# Fitting a minibinder to a Deinococcus CheW-like protein

This site on a CheW-like domain-containing protein from Deinococcus is rich in proline, alanine and leucine, with a few polar and charged residues among them. A binder has to cover that largely nonpolar surface while compensating for any polar groups it takes out of water. The starting point is a 79-residue minibinder with three helices. All structures and binding effects described here come from computation, not measurement.

Target sequence: MADFAAVQPRPLLLFRCGGRLLALPANLSRQVVPMGTLSPLPGSAGTLLGLAPAAGRAVPVVDLASVLGMDLGGAPSPDDLDGAASTLALITEQSGEFLALPASEVLGVLSSEQPEPTGDAPLGQPVRFGGYGEGQMLHLAALQQLVAQRLVPA

Starting binder: SIKGTKEFKELKKSFLPLVYEDIKEVGSEEKLKEGMRKSKEFLFKLMVKNPKNKKKVKKYLDLIFDVMKDIIEEYFKNN

Each mutation is made in the binder, on the best design so far.

## 1. Position 50

N to I at position 50 leaves the modelled interaction about the same. The asparagine, in a binder loop, rests against target P153, while isoleucine only grazes target L151, V152 and P153. The added nonpolar surface seems to find no snug fit, and the starting design stays.

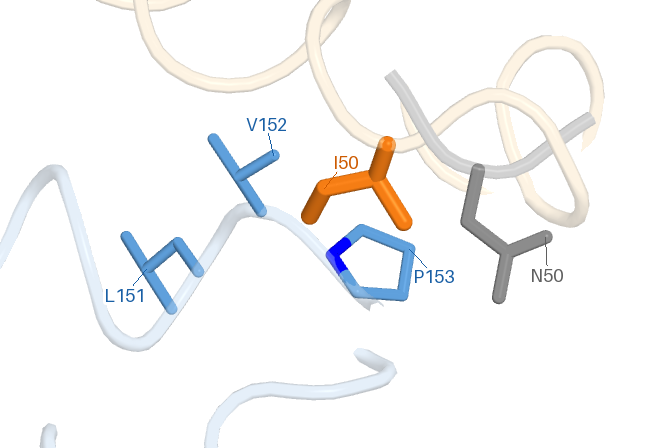
N to I at position 50, with the old side chain gray, the new one orange, and target L151, V152 and P153 blue. Each close-up shows one of several predicted models, with close polar atoms joined by dashes; the description keeps to bonds found in a majority of the models.

## 2. Position 53

N to H at position 53 makes no appreciable difference to the modelled interaction and is not kept. This loop asparagine has only a glancing contact with target G43, and the histidine's placement is uncertain.

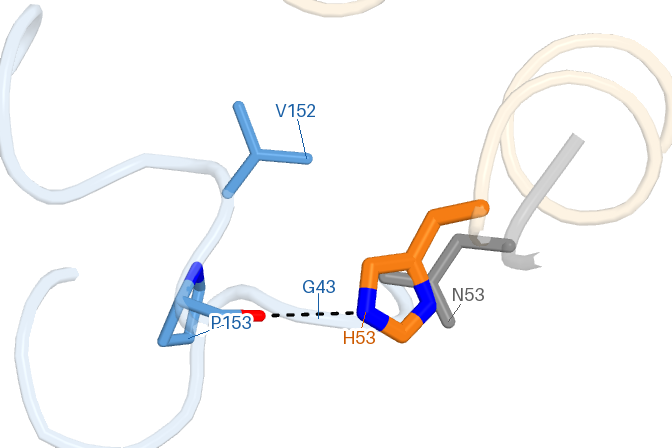
N to H at position 53, with target G43, V152 and P153.

## 3. Position 65

With F to N at position 65, the modelled interaction holds level. The ring on helix 3 lies against target A58, but the smaller, polar replacement cannot be placed reliably, so the contacts do not explain the tolerance. The binder keeps F65.

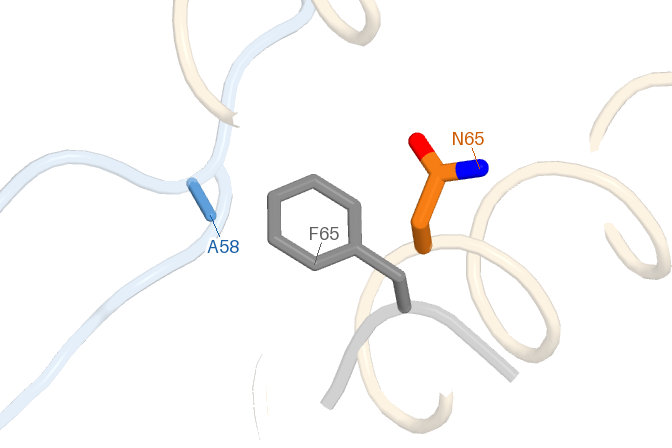
F to N at position 65, with target A58.

## 4. Position 60

Y to Q at position 60 makes the modelled interaction stronger, giving a new best design so far. The tyrosine on helix 3 hydrogen-bonds to the backbone of target S39 and spreads across target S39, P40, L41, P42 and L51. Glutamine covers less, hydrogen-bonding to target S39 and touching target L41 and P42.

Meanwhile, binder V57, L61 and I64 gain contacts with target P42, L41 and S39, respectively. The slimmer side chain may let more of the helix settle against this target loop.

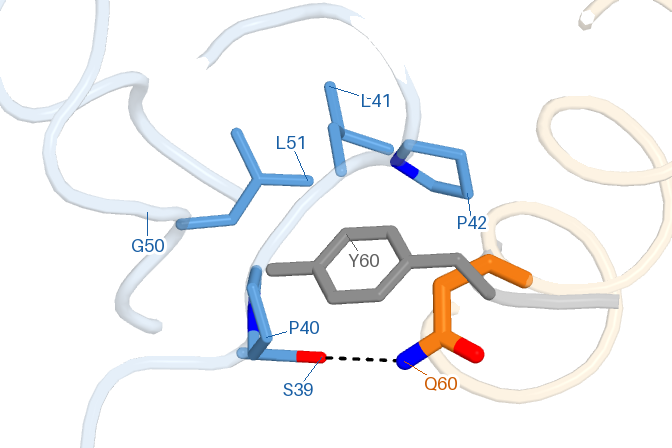
Y to Q at position 60, with target S39, P40, L41, P42 and L51.

## 5. Position 46

The mutation L to I at position 46 weakens the modelled interaction and is dropped. From helix 2, leucine meets target A148 and L151. The variant's geometry is uncertain, but since the two residues are equal in size, isoleucine's branching near the backbone may suit the spot less well.

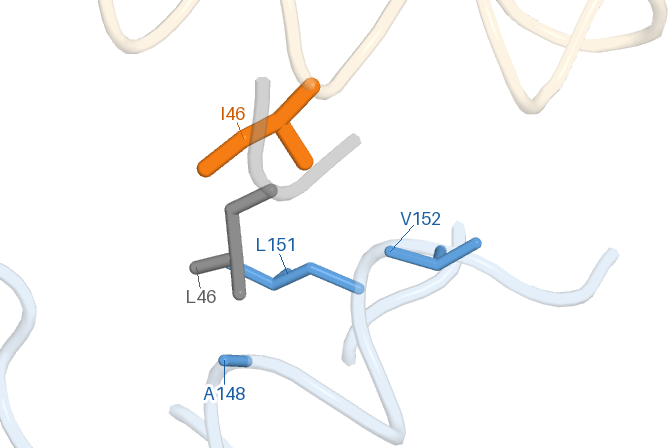
L to I at position 46, with target A148, L151 and V152.

## 6. Position 35

After G to D at position 35, the modelled interaction gets weaker, so glycine stays. On helix 2, it brushes target G56 and R57, and aspartate adds only a faint contact with target A55. No salt bridge to the arginine appears, so the carboxylate may lose water without gaining a partner.

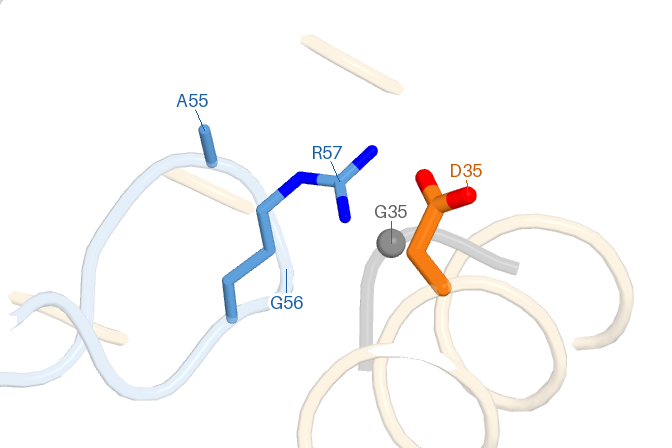
G to D at position 35, with target A55, G56 and R57.

## 7. Position 51

P to F at position 51 makes the modelled interaction much weaker and is discarded. The proline has no consistent target contact and the variant has no dependable placement, so contacts cannot explain the loss. Proline's rigidity may help shape this binder loop.

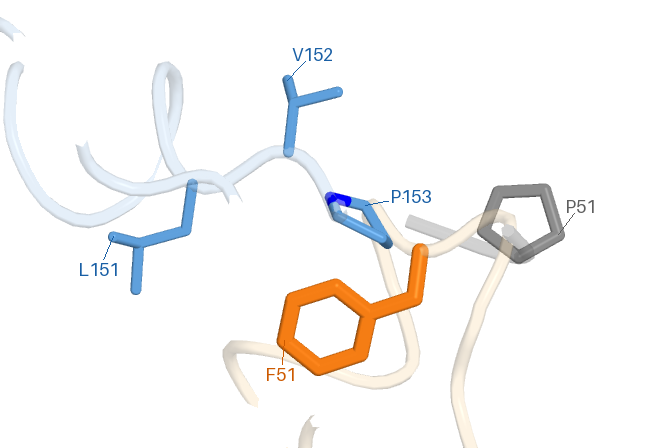
P to F at position 51, with target L151, V152 and P153.

## 8. Position 43

Changing L to M at position 43 gives a weaker modelled interaction, and leucine is retained. It sits on helix 2, in light contact with target L51 and A58. Methionine's contacts are unresolved, though its longer, more flexible chain could fit this space less neatly.

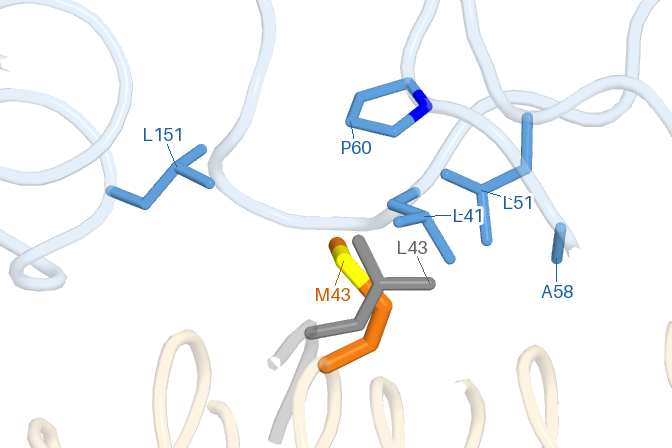
L to M at position 43, with target L41, L51, A58, P60 and L151.

## 9. Position 65

F to V at position 65 weakens the modelled interaction and is not carried forward. Valine loses the ring's contact with target A58, although binder M36 gains contacts with target G56 and R57. Lost bulk alone is an incomplete explanation, since asparagine is tolerated in design 3. Valine's low helix preference may matter, as may the presence now of binder Q60.

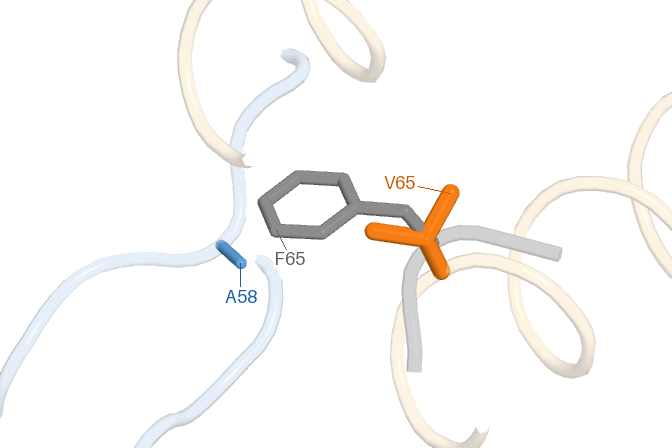
F to V at position 65, with target A58.

## 10. Position 56

With K to L at position 56, the modelled interaction weakens, so lysine remains. Both side chains reach from helix 3 to target P42, leaving the difference unexplained by contacts.

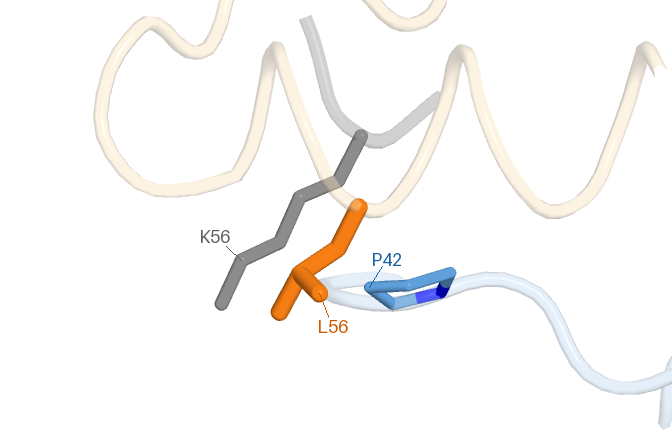
K to L at position 56, with target P42.

## 11. Position 38

K to W at position 38 leaves the modelled interaction far weaker and is rejected. The lysine on helix 2 just reaches target R57, and the variant's arrangement is unclear. Any relief from removing a like charge is apparently outweighed, perhaps by the difficulty of accommodating a bulky indole.

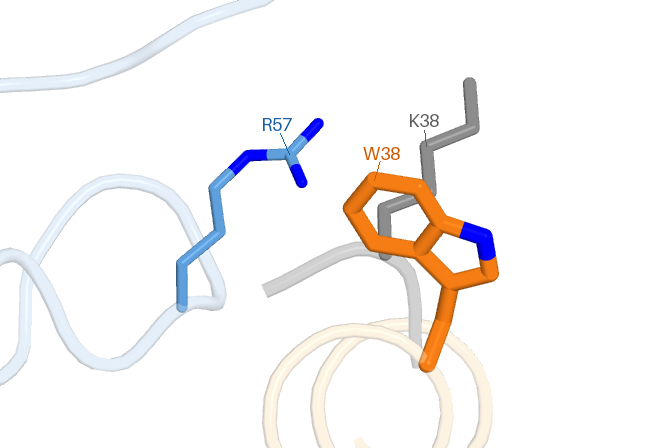
K to W at position 38, with target R57.

## 12. Position 42

On changing F to L at position 42, the modelled interaction weakens sharply, and phenylalanine stays. Its ring projects from helix 2 against target E97. Leucine's contacts cannot be assigned with confidence, but the loss suggests that the ring's breadth or flatness matters beyond being nonpolar.

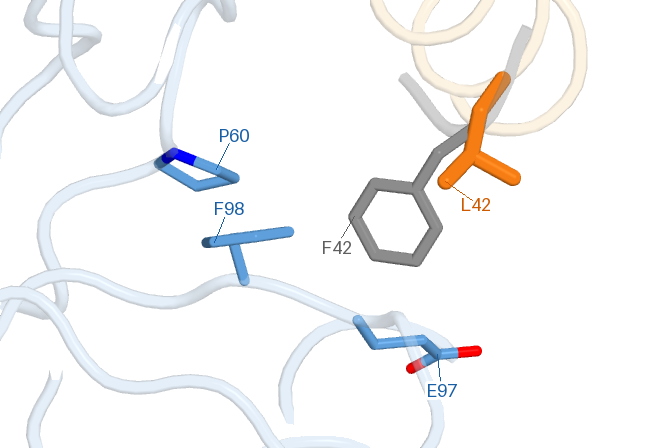
F to L at position 42, with target P60, E97 and F98.

## 13. Position 68

M to I at position 68 strengthens the modelled interaction, and I68 joins Q60 in the best design so far. Either side chain on helix 3 touches target P53. Elsewhere, binder S14 gains contact with target G36, and binder L61 loses target L41. Binder M36 trades a backbone hydrogen bond with target G56 for packing against target G56 and R57. The less flexible isoleucine may seat the helices better, though no single contact accounts for the gain.

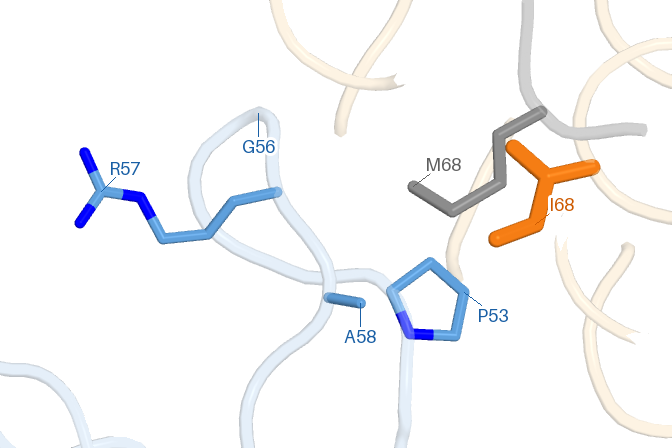
M to I at position 68, with target P53, G56, R57 and A58.

## 14. Position 22

D to F at position 22 yields a weaker modelled interaction and is set aside. The aspartate on helix 1 touches target A54 and hydrogen-bonds to the backbone of target A55 and G56. Phenylalanine lies against target P53, G56 and R57, but its ring cannot make those bonds.

The binder also shifts: its F15 gains target S39 and L51, and its L18 gains target S39, while its L11 loses target S39 and its S14 loses target G36 and T37. The new packing seems not to repay the lost hydrogen bonds.

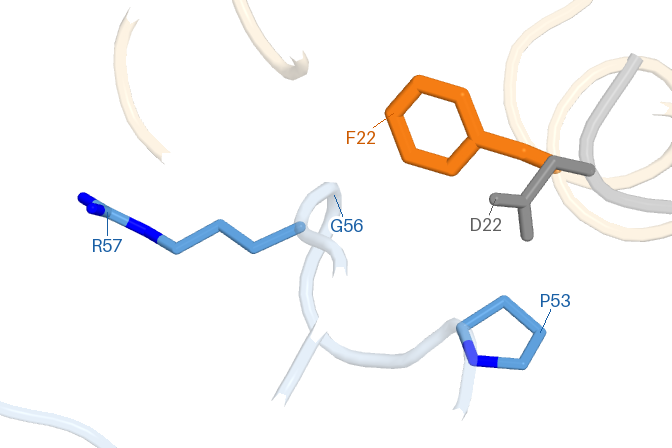
D to F at position 22, with the old binder overlaid on the new pose beside target P53, G56 and R57.

## 15. Position 56

K to L at position 56, now alongside binder I68, again makes the modelled interaction weaker and is dropped. Contact with target P42 persists and offers no explanation. Lysine may be useful because its carbon chain can touch proline while its charged tip stays in water.

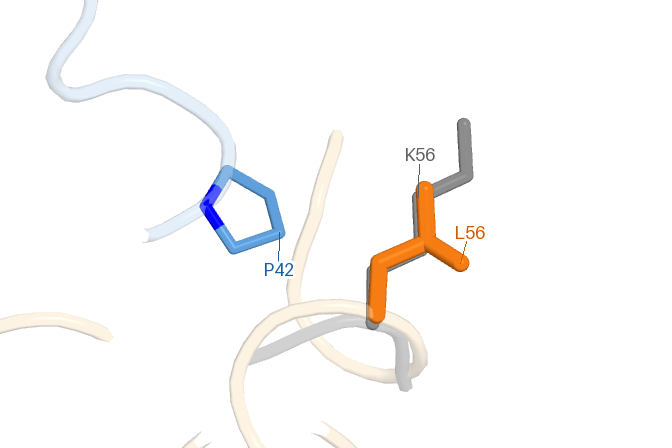
K to L at position 56, with target P42.

## 16. Position 22

With D to N at position 22, the modelled interaction becomes much stronger, and the mutation is kept. Where aspartate bonds to the backbone of target A55 and G56, asparagine bonds to that of target A54, G56 and R57, and rests against target P53 and G56. An amide both donates and accepts hydrogen bonds and costs less to bury than a charge, which plausibly suits this turn better than a carboxylate or a phenyl ring.

A shift of the binder may also contribute. Its S14 exchanges target G36 and T37 for a backbone hydrogen bond to target S39 and contact with target P40. Binder F15 gains contact with target S39 as binder L11 loses it.

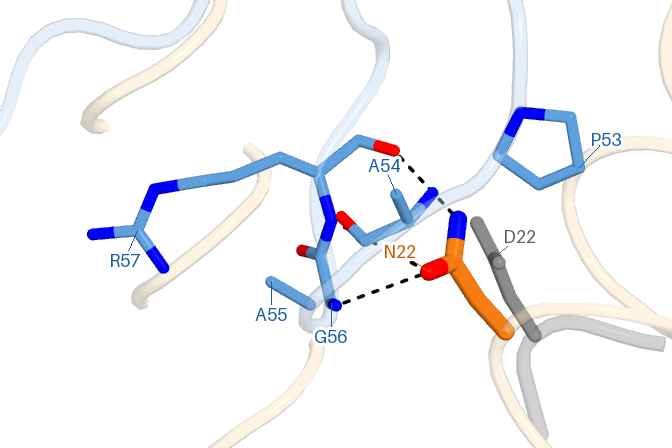
D to N at position 22, with the old binder overlaid on the new pose beside target P53, A54, A55, G56 and R57.

## 17. Position 21

E to K at position 21 leaves the modelled interaction essentially unchanged, so glutamate stays. Both residues lean from helix 1 onto target P53, suggesting that this contact uses their carbon chains and depends little on charge.

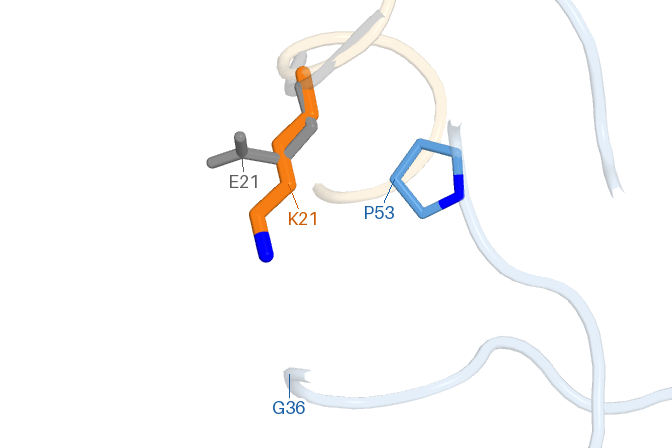
E to K at position 21, with target G36 and P53.

## What the predictions favor

The best design overall is design 16, which carries Y to Q at position 60, M to I at position 68 and D to N at position 22. Its modelled interaction is much stronger than the starting binder's, and its interface is predicted with confidence.

Final binder: SIKGTKEFKELKKSFLPLVYENIKEVGSEEKLKEGMRKSKEFLFKLMVKNPKNKKKVKKQLDLIFDVIKDIIEEYFKNN

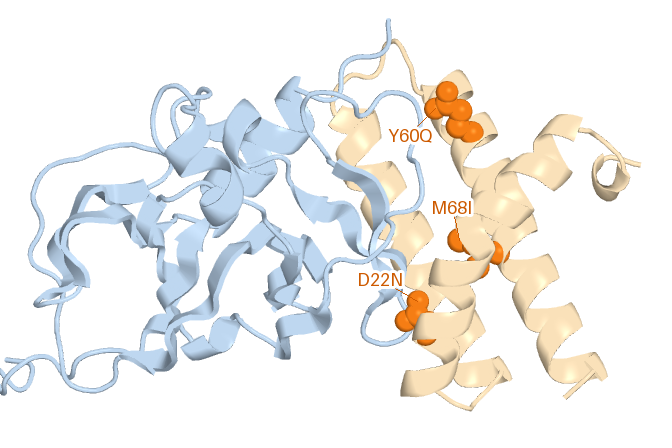
The final complex, with the target pale blue, the binder pale orange and the mutated side chains as orange spheres.

The predictions favor compact polar side chains where the target offers backbone, above all asparagine at binder position 22. Binder E25 and S39 add hydrogen bonds to the backbone of target A55 and A58, respectively, and binder K45 forms a salt bridge with target E97, though none of these three is tested by mutation.

Nonpolar side chains carry much of the rest. On helix 1, binder F15 and L18, also untested, together cover target P40, L51 and P53. On helix 2, the predictions prefer an aromatic ring at position 42 against target P60, E97 and Q144, leucine at 43 against target L51 and P60, and leucine at 46 against target V147, A148 and L151. Binder Q60 and I68 each help when introduced, yet neither is among the final interface contacts, so their role there may be indirect.

The predictions also favor keeping binder G35, K38, P51 and K56, despite their modest or absent contacts. The substitutions to avoid are aromatic bulk at positions 22, 38 and 51, aspartate at 35, leucine at 56 and valine at 65. Even conservative nonpolar swaps at 42, 43 and 46 weaken the modelled interaction, suggesting that side-chain shape matters here as much as hydrophobicity.